# Editing a nanobody against RelE

The target was the translation repressor RelE from Pseudomonadota.

Target sequence: MWRVVFDKKAEKQFNGLDAQVKKRIAKFIDERLIPSSDPRDLGKPLVGKSFGNHIRFRIGDYRLICDIQDQEITILVLRIGHRREIYRG

Starting nanobody, numbered sequentially along the chain: QLQLQESGPGLVKPSETLSLTCTVSGGSSIKEFFLWGWIRQPPGKGLEWIGHIEHLGVTDYEPSLENRVTISVDTSKNQFSLKLSSVTAADTAVYYCARILGRRRVDHRGQGTLVTVSS

Predicted structure:
């Protein structure tokens, strides 16, 4: 069972979402990420030197970018946003 | 080592508000993204899910109760709470706070506290 923790930036991004979108993301984390044996199976790795263990998850038009910390059994949510905007920084 | 402890009045008058607090201790933080929730067991009946909240404020409530229930979180105290308004004798039950996983699976729960609604 994985612990999921939000980075401060990701918390702000989450809080700015519509209520229905918040519920969809919360449901994905609770039902898919936390109980998974390997969360990488649910998403795509990001390519590049700065993205190490970063995985992107898709929830409709929204994306989560997470750092998977195997030794701590922790998924750190780094960024949340609409697919058109999340890669702009 | 996760521990959940209910606190609040054991007796509530009809039409008033039932108010309970759950304190989370023993190595888990309320800031971890879990569903923190309330369940109850009325006398002679099975467990009933009331609702849950994650630490950023996303709630889900049992539809038959949603007009009377509020669940909130206080991350600074590592606590979450239940308020159930306009109580009747039907709300008499043992109330448990719990860490809930997807599909309403209870992963861990407190010892429970009896709340009696009586005039």
């Amino acid at each position: 069972m994985w612990r999921v923790v939000f980075d401060k930036k990701a918390e702000k991004q989450f809080n700015g979402l519509d209520a229905q979108v918040k519920k969809r993301i919360a449901k994905f984390i609770d039902e898919r990420l936390i109980p998974s044996s390997d969360p990488r199976d649910l998403g795509k790795p990001l390519v590049g030197k700065s993205f190490g263990n970063h995985i992107r998850f898709r929830i409709g038009d929204y994306r989560l970018i997470c750092d998977i910390q195997d030794q701590e059994i922790t998924i750190l949510v780094l960024r949340i946003g609409h697919r058109r905007e999340i890669y702009r920084g | 080592q996760l521990q959940l402890q209910e606190s609040g009045p054991g007796l509530v008058k009809p039409s008033e508000t039932l108010s309970l607090t759950c304190t989370v201790s023993g190595g888990s933080s309320i800031k971890e993204f879990f569903l923190w929730g309330w369940i109850r067991q009325p006398p002679g009946k099975g467990l009933e899910w009331i609702g849950h909240i994650e630490h950023l404020g996303v709630t889900d409530y049992e539809p038959s109760l949603e007009n009377r229930v509020t669940i909130s979180v206080d991350t600074s105290k590592n606590q979450f709470s239940l308020k159930l308004s306009s109580v009747t004798a039907a709300d008499t039950a043992v109330y448990y706070c719990a860490r809930i996983l997807g599909r309403r699976r209870v992963d861990h729960r407190g010892q429970g506290t009896l709340v009696t609604v009586s005039s």

Every structure and every effect on binding described here was computed by prediction, and none was measured.

## 1. H55→Y

The edit H55→Y, in the binder's CDR2, greatly increased predicted affinity. Histidine had only grazed target E11, whereas tyrosine lay against that helix residue and hydrogen-bonded to it, probably thanks to its longer reach. A backbone hydrogen bond from binder G102 to target D30 was lost, but this design became the incumbent.

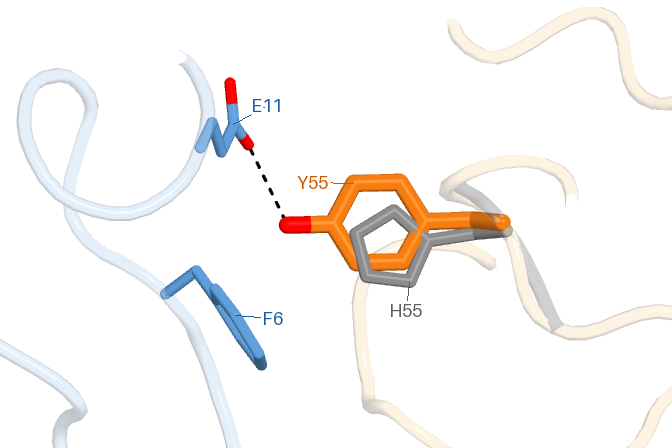
H55→Y beside target F6 and E11, with the old side chain gray, the new one orange and target residues blue. These views use one predicted model apiece and draw its polar contacts as dashes; the discussion ignores those that don't recur across predictions.

## 2. G102→I

In CDR3, G102→I was predicted to be very harmful. Glycine had sat at the edge of target D30 and E31, and with isoleucine the binder could not be placed reliably. A branched, hydrophobic side chain may have suited this acidic spot poorly. The edit was dropped.

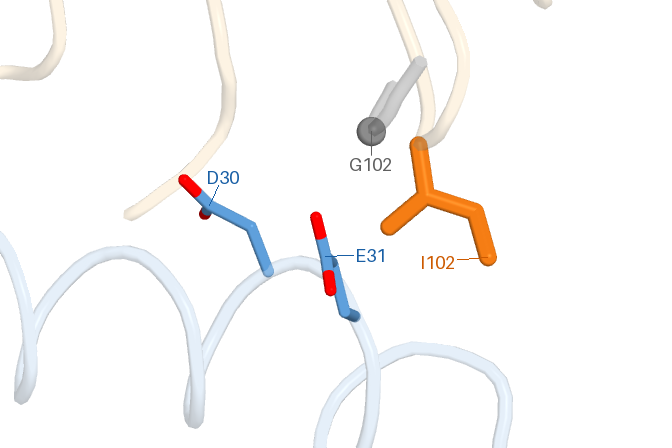
G102→I with target D30 and E31.

## 3. R103→K

The CDR3 edit R103→K left predicted affinity about the same and was not kept. Arginine had formed a salt bridge with target E31, while lysine simply rested against that residue. The bridge therefore seemed to contribute little, as is common when water competes for charged groups.

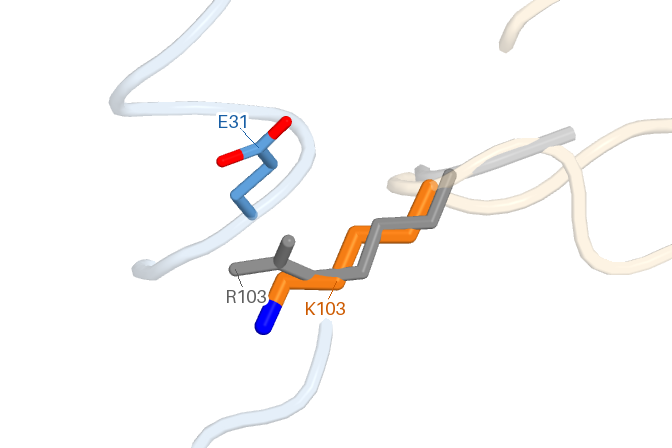
R103→K with target E31.

## 4. F34→V, Y55→I, G102→N

Combining F34→V, Y55→I and G102→N, one in each CDR, sharply decreased predicted affinity, and the incumbent stayed. No dependable model of the complex emerged. Binder F34 had covered target M1, R3 and I34, and binder Y55 had hydrogen-bonded to target E11. Removing those rings was a plausible cause, though their effects could not be separated from the edit at 102.

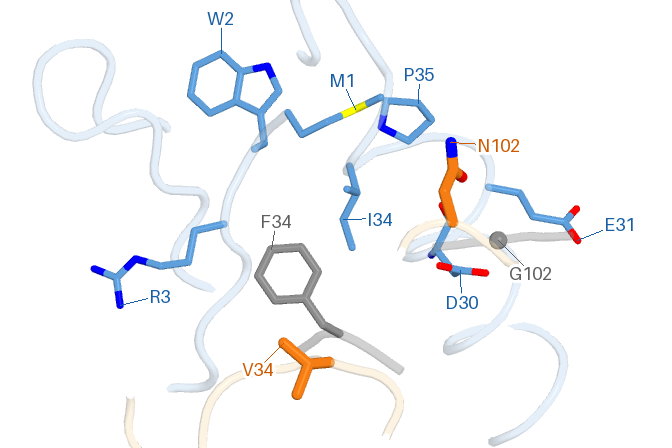
F34→V and G102→N among target M1, R3, D30, E31 and I34.

## 5. R103→G

R103→G in CDR3 was predicted to be helpful and was carried forward. The salt bridge to target E31 disappeared, and the backbones of binder G102 and G103 both formed hydrogen bonds to target D30. Glycine's flexibility probably let the loop turn its main chain toward the aspartate, an arrangement apparently worth more than the charge pair.

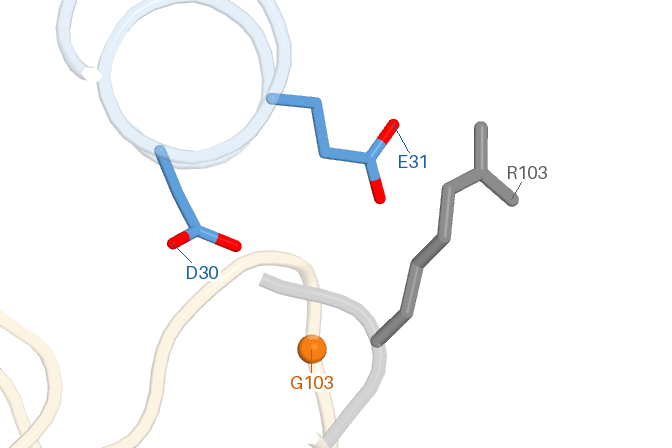
R103→G next to target D30 and E31.

## 6. E54→Y

Predicted affinity decreased with E54→Y in CDR2, so the edit was set aside. Glutamate had only brushed target F14. Tyrosine lay against target A26 and D30 and hydrogen-bonded to the A26 backbone. The design fared worse despite these added contacts, which did not explain the result.

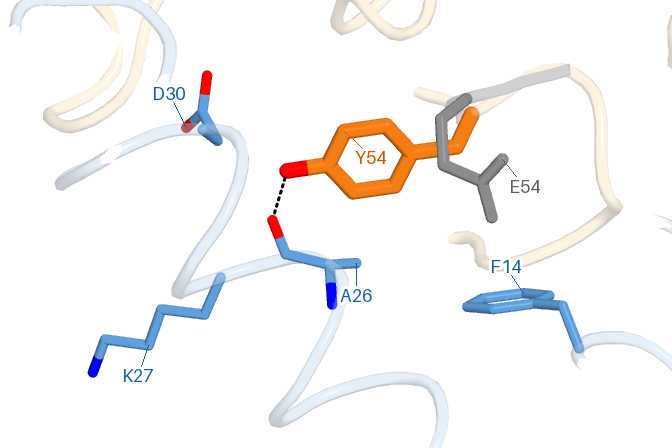
E54→Y with target F14, A26, K27 and D30.

## 7. L35→Q, L101→V, G102→N

Together, L35→Q in CDR1 and L101→V and G102→N in CDR3 increased predicted affinity, and all three entered the incumbent. Binder Q35 stayed against target D30, plausibly a better neighbour for an acid than leucine, and binder V101 kept the contact with target M1. Binder N102 retained the backbone hydrogen bond to target D30 while reaching target P35. Elsewhere, binder D107 came to rest on target M1. This design alone could not show which edit was responsible.

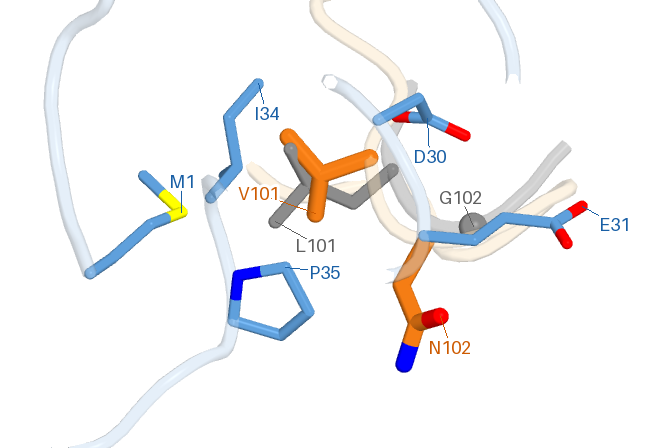
L101→V and G102→N with target M1, D30, E31, I34 and P35.

## 8. V101→G

V101→G in CDR3 caused a large decrease in predicted affinity and was discarded. Valine had leaned on target M1, but glycine made no lasting contact. Binder N102 and G103 lost their backbone hydrogen bonds to target D30, binder F33 left target F14, and binder E54 ended up near the like charge of target D30. The valine side chain thus appeared to brace the loop as well as touch the target.

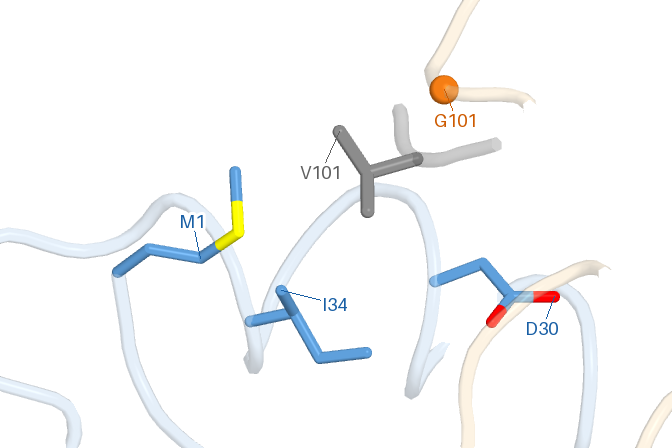
V101→G near target M1, D30 and I34.

## 9. F34→V, L56→I, V101→E

The design carrying F34→V, L56→I and V101→E had far lower predicted affinity and was not kept. Its binding arrangement was too uncertain to read. In the incumbent, binder F34 and V101 both met target M1, and binder L56 fitted against target F6, E11 and F14. Shrinking, reshaping or charging these hydrophobic side chains could each have done damage.

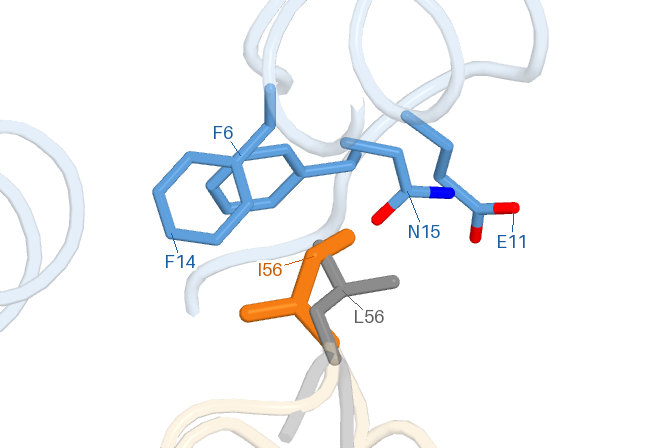
L56→I with target F6, E11, F14 and N15.

## 10. V58→T, G103→D, R105→F

V58→T in CDR2, with G103→D and R105→F in CDR3, was predicted to be strongly harmful, and the incumbent stood. Valine had nestled among target F14, K22, K23 and A26, of which the more polar threonine kept only K23. Binder D103 exchanged the backbone hydrogen bond to target D30 for a position near the like charge of target E31. Binder F105 lost arginine's faint contact with target M1. Poorer packing and charge repulsion were both likely contributors.

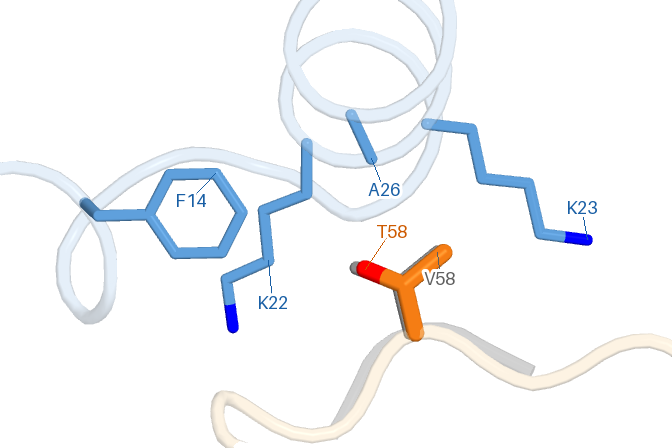
V58→T among target F14, K22, K23 and A26.

## 11. F33→Y, Q35→A, V58→K

With F33→Y and Q35→A in CDR1 and V58→K in CDR2, predicted affinity fell steeply, and the edits were dropped. The complex could not be modelled with confidence. Binder F33 had occupied a hydrophobic patch of target V4, F6, F14, A26 and I29, where a hydroxyl might be unwelcome. Alanine offered less to target D30, and lysine would have brought length and positive charge toward target K22 and K23. None of these possible causes was isolated.

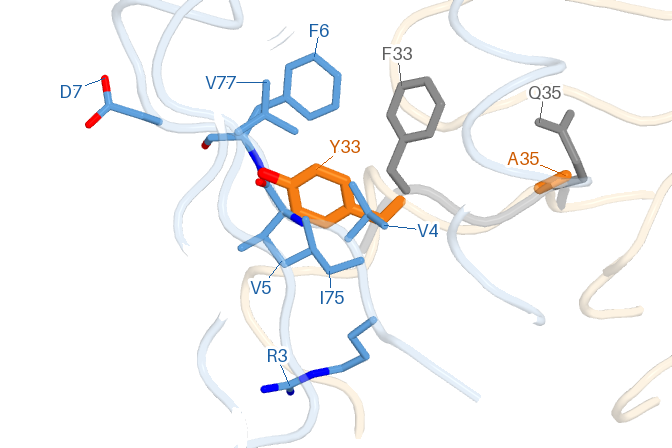
F33→Y and Q35→A laid onto the incumbent's pose, with target residues including R3, V4, V5, F6 and D7.

## 12. Y55→F, V101→S, N102→G

Making Y55→F, V101→S and N102→G at once greatly decreased predicted affinity, leaving the incumbent in place. Binder F55 touched target F6 and E11 but lacked the hydroxyl for a hydrogen bond. Binder S101 only skimmed target M1 and D30, and binder F33 lost target F14. Since binder G102 preserved the backbone hydrogen bond to target D30, the other two edits were the likelier causes.

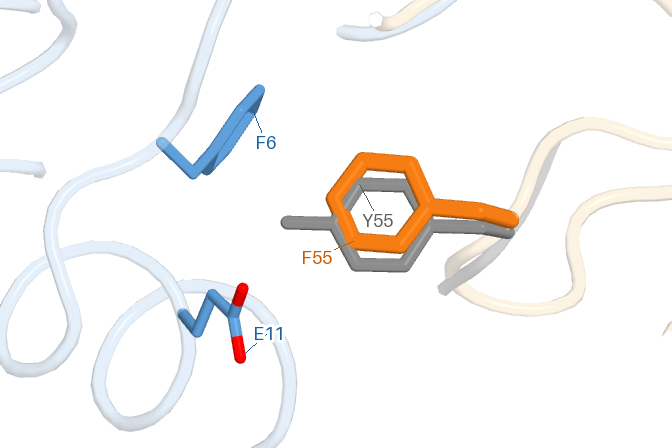
Y55→F beside target F6 and E11.

## 13. V58→Y

On its own, V58→Y in CDR2 was predicted to be very harmful and was rejected. Tyrosine stayed against target K22 and K23 and hydrogen-bonded to the backbone of target A19, but it gave up valine's contacts with target F14 and A26. The ring was probably too large for the recess that valine filled.

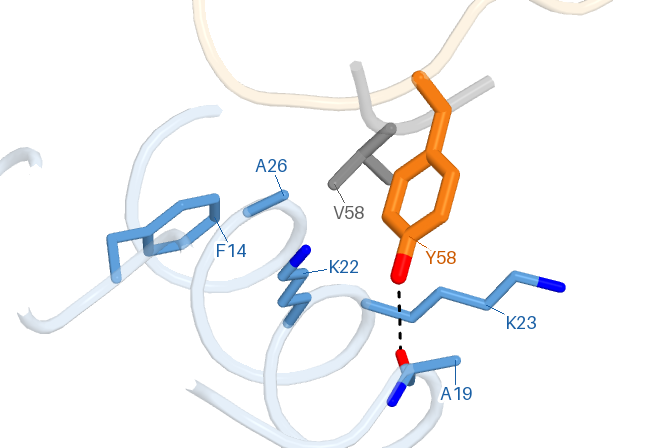
V58→Y with target F14, A19, K22, K23 and A26.

## 14. Q35→D

The CDR1 edit Q35→D brought a large drop in predicted affinity, so glutamine stayed. It had lain against target D30, and the aspartate design gave no trustworthy placement. Repulsion between neighbouring carboxylates was the simplest inference.

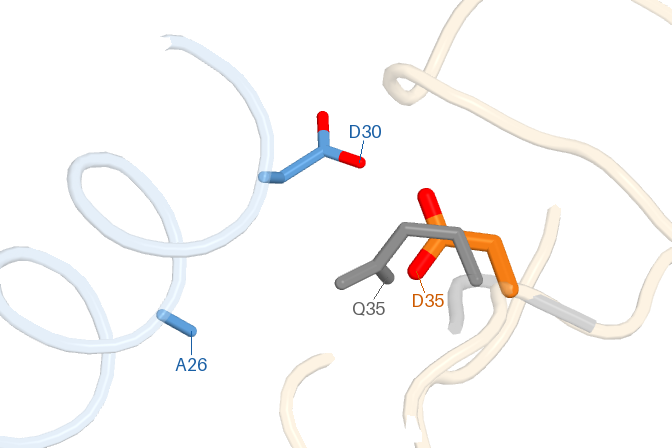
Q35→D near target A26 and D30.

## 15. K31→A

Predicted affinity decreased greatly after K31→A in CDR1, and the edit was not kept. Lysine had made only glancing contact with target V4 and E11. Alanine still grazed V4, while binder F33 slipped off target F14. These small changes hardly explained the size of the effect, although a longer-range attraction to target E11 may have been lost.

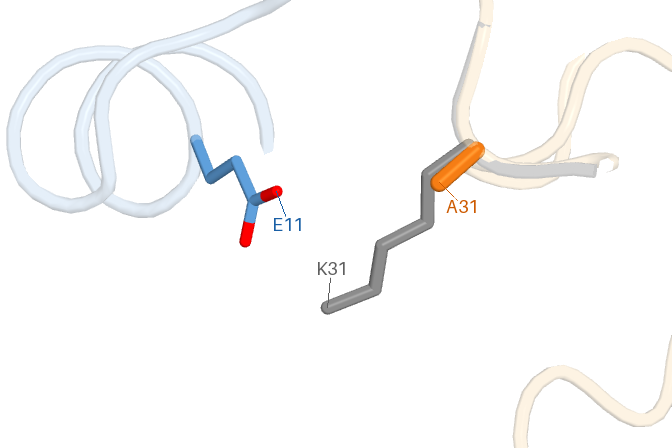
K31→A with target E11.

## 16. Y55→R

Y55→R in CDR2 was predicted to be highly harmful, and tyrosine was retained. In place of the close contact and hydrogen bond with target E11, there was no reliable complex to inspect. Arginine could in principle pair with glutamate, so the result suggested that tyrosine's shape and hydroxyl position mattered more than opposite charge.

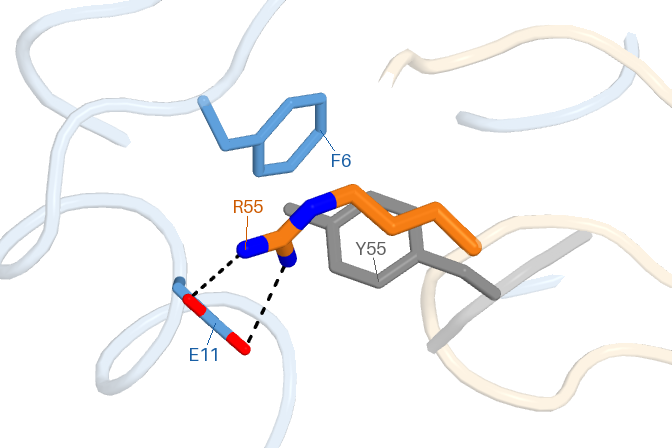
Y55→R alongside target F6 and E11.

## 17. V101→L

V101→L, which restored the starting CDR3 residue, decreased predicted affinity and was dropped. Leucine still met target M1, but binder N102 lost its backbone hydrogen bond to target D30 and settled against target E31. Binder F33 lost target F14, binder V58 lost target K23, and binder E54 approached the like-charged target D30. The larger side chain seemed to shift the whole interface, implying that valine had contributed to the gain in design 7.

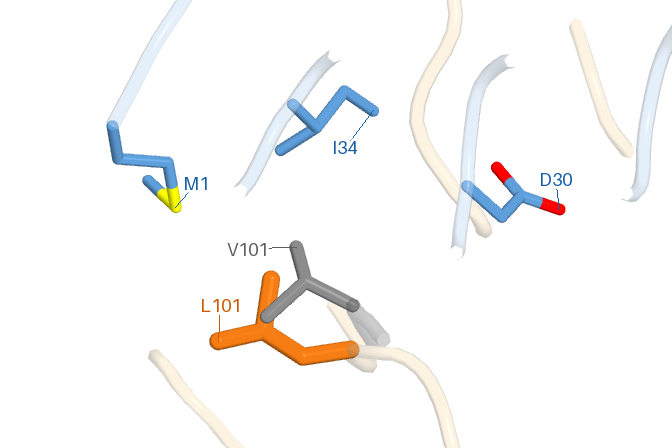
V101→L with target M1, D30 and I34.

## 18. E32→D, E54→F, N102→G

As a set, E32→D, E54→F and N102→G were predicted to be harmless, with no gain to displace the incumbent. In CDR1, the shorter D32 kept the salt bridge to target R3. Binder F54 lay against target A26 and D30, while binder G102 kept its backbone hydrogen bond to D30 but no longer reached target P35. Binder F33 lost target F14. Gains and losses may have cancelled.

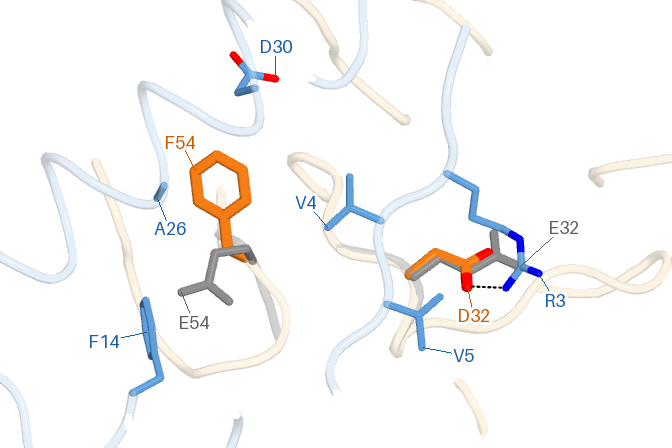
E32→D and E54→F with target R3, V4, F14, A26 and D30.

## 19. N102→E

N102→E in CDR3 left predicted affinity essentially unchanged, and the incumbent remained. Glutamate kept both the backbone hydrogen bond to target D30 and the contact with target P35, although binder V58 lost target A26. That an acid was tolerated so near target D30 and E31 suggested this position worked mainly through its backbone.

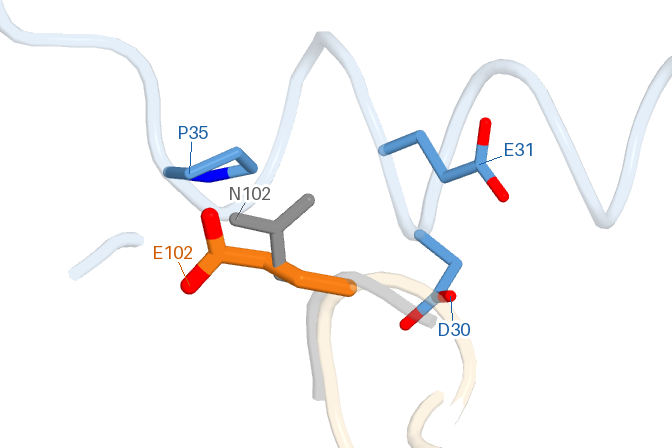
N102→E beside target D30, E31 and P35.

## The final design

The best design overall was design 7, which carried L35→Q, H55→Y, L101→V, G102→N and R103→G. Its predicted affinity was far above that of the start, and its interface was modelled with confidence.

Final sequence: QLQLQESGPGLVKPSETLSLTCTVSGGSSIKEFFQWGWIRQPPGKGLEWIGHIEYLGVTDYEPSLENRVTISVDTSKNQFSLKLSSVTAADTAVYYCARIVNGRRVDHRGQGTLVTVSS

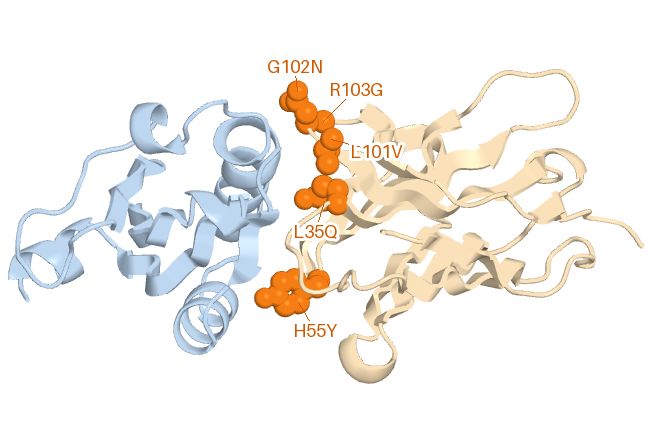
The whole final complex, with the target pale blue, the binder pale orange and side chains that differ from the start as orange spheres.

## What RelE wanted from a binder

The predictions favored a hydrophobic core, with binder F33, L56 and V58 gathered around target F14, and binder F34 over target M1, R3 and I34. Binder F33 also paired backbone to backbone with target V4, beside a salt bridge from binder E32, or an aspartate there, to target R3. The case for binder F33, F34 and L56 rested on contacts and combined edits only.

Single edits supported tyrosine at binder position 55, facing target E11, lysine at 31, and compact valines at 58 and 101. Around target D30, the predictions favored a neutral residue at binder position 35 and hydrogen bonds from the CDR3 backbone, with glycine at 103 and asparagine, glutamate or probably glycine at 102.

The binder changes to avoid were alanine at 31, aspartate at 35, tyrosine at 54 or 58, arginine at 55, glycine or leucine at 101, and isoleucine at 102. Close fit and a well-placed backbone generally did more for predicted affinity than extra bulk or an opposite charge.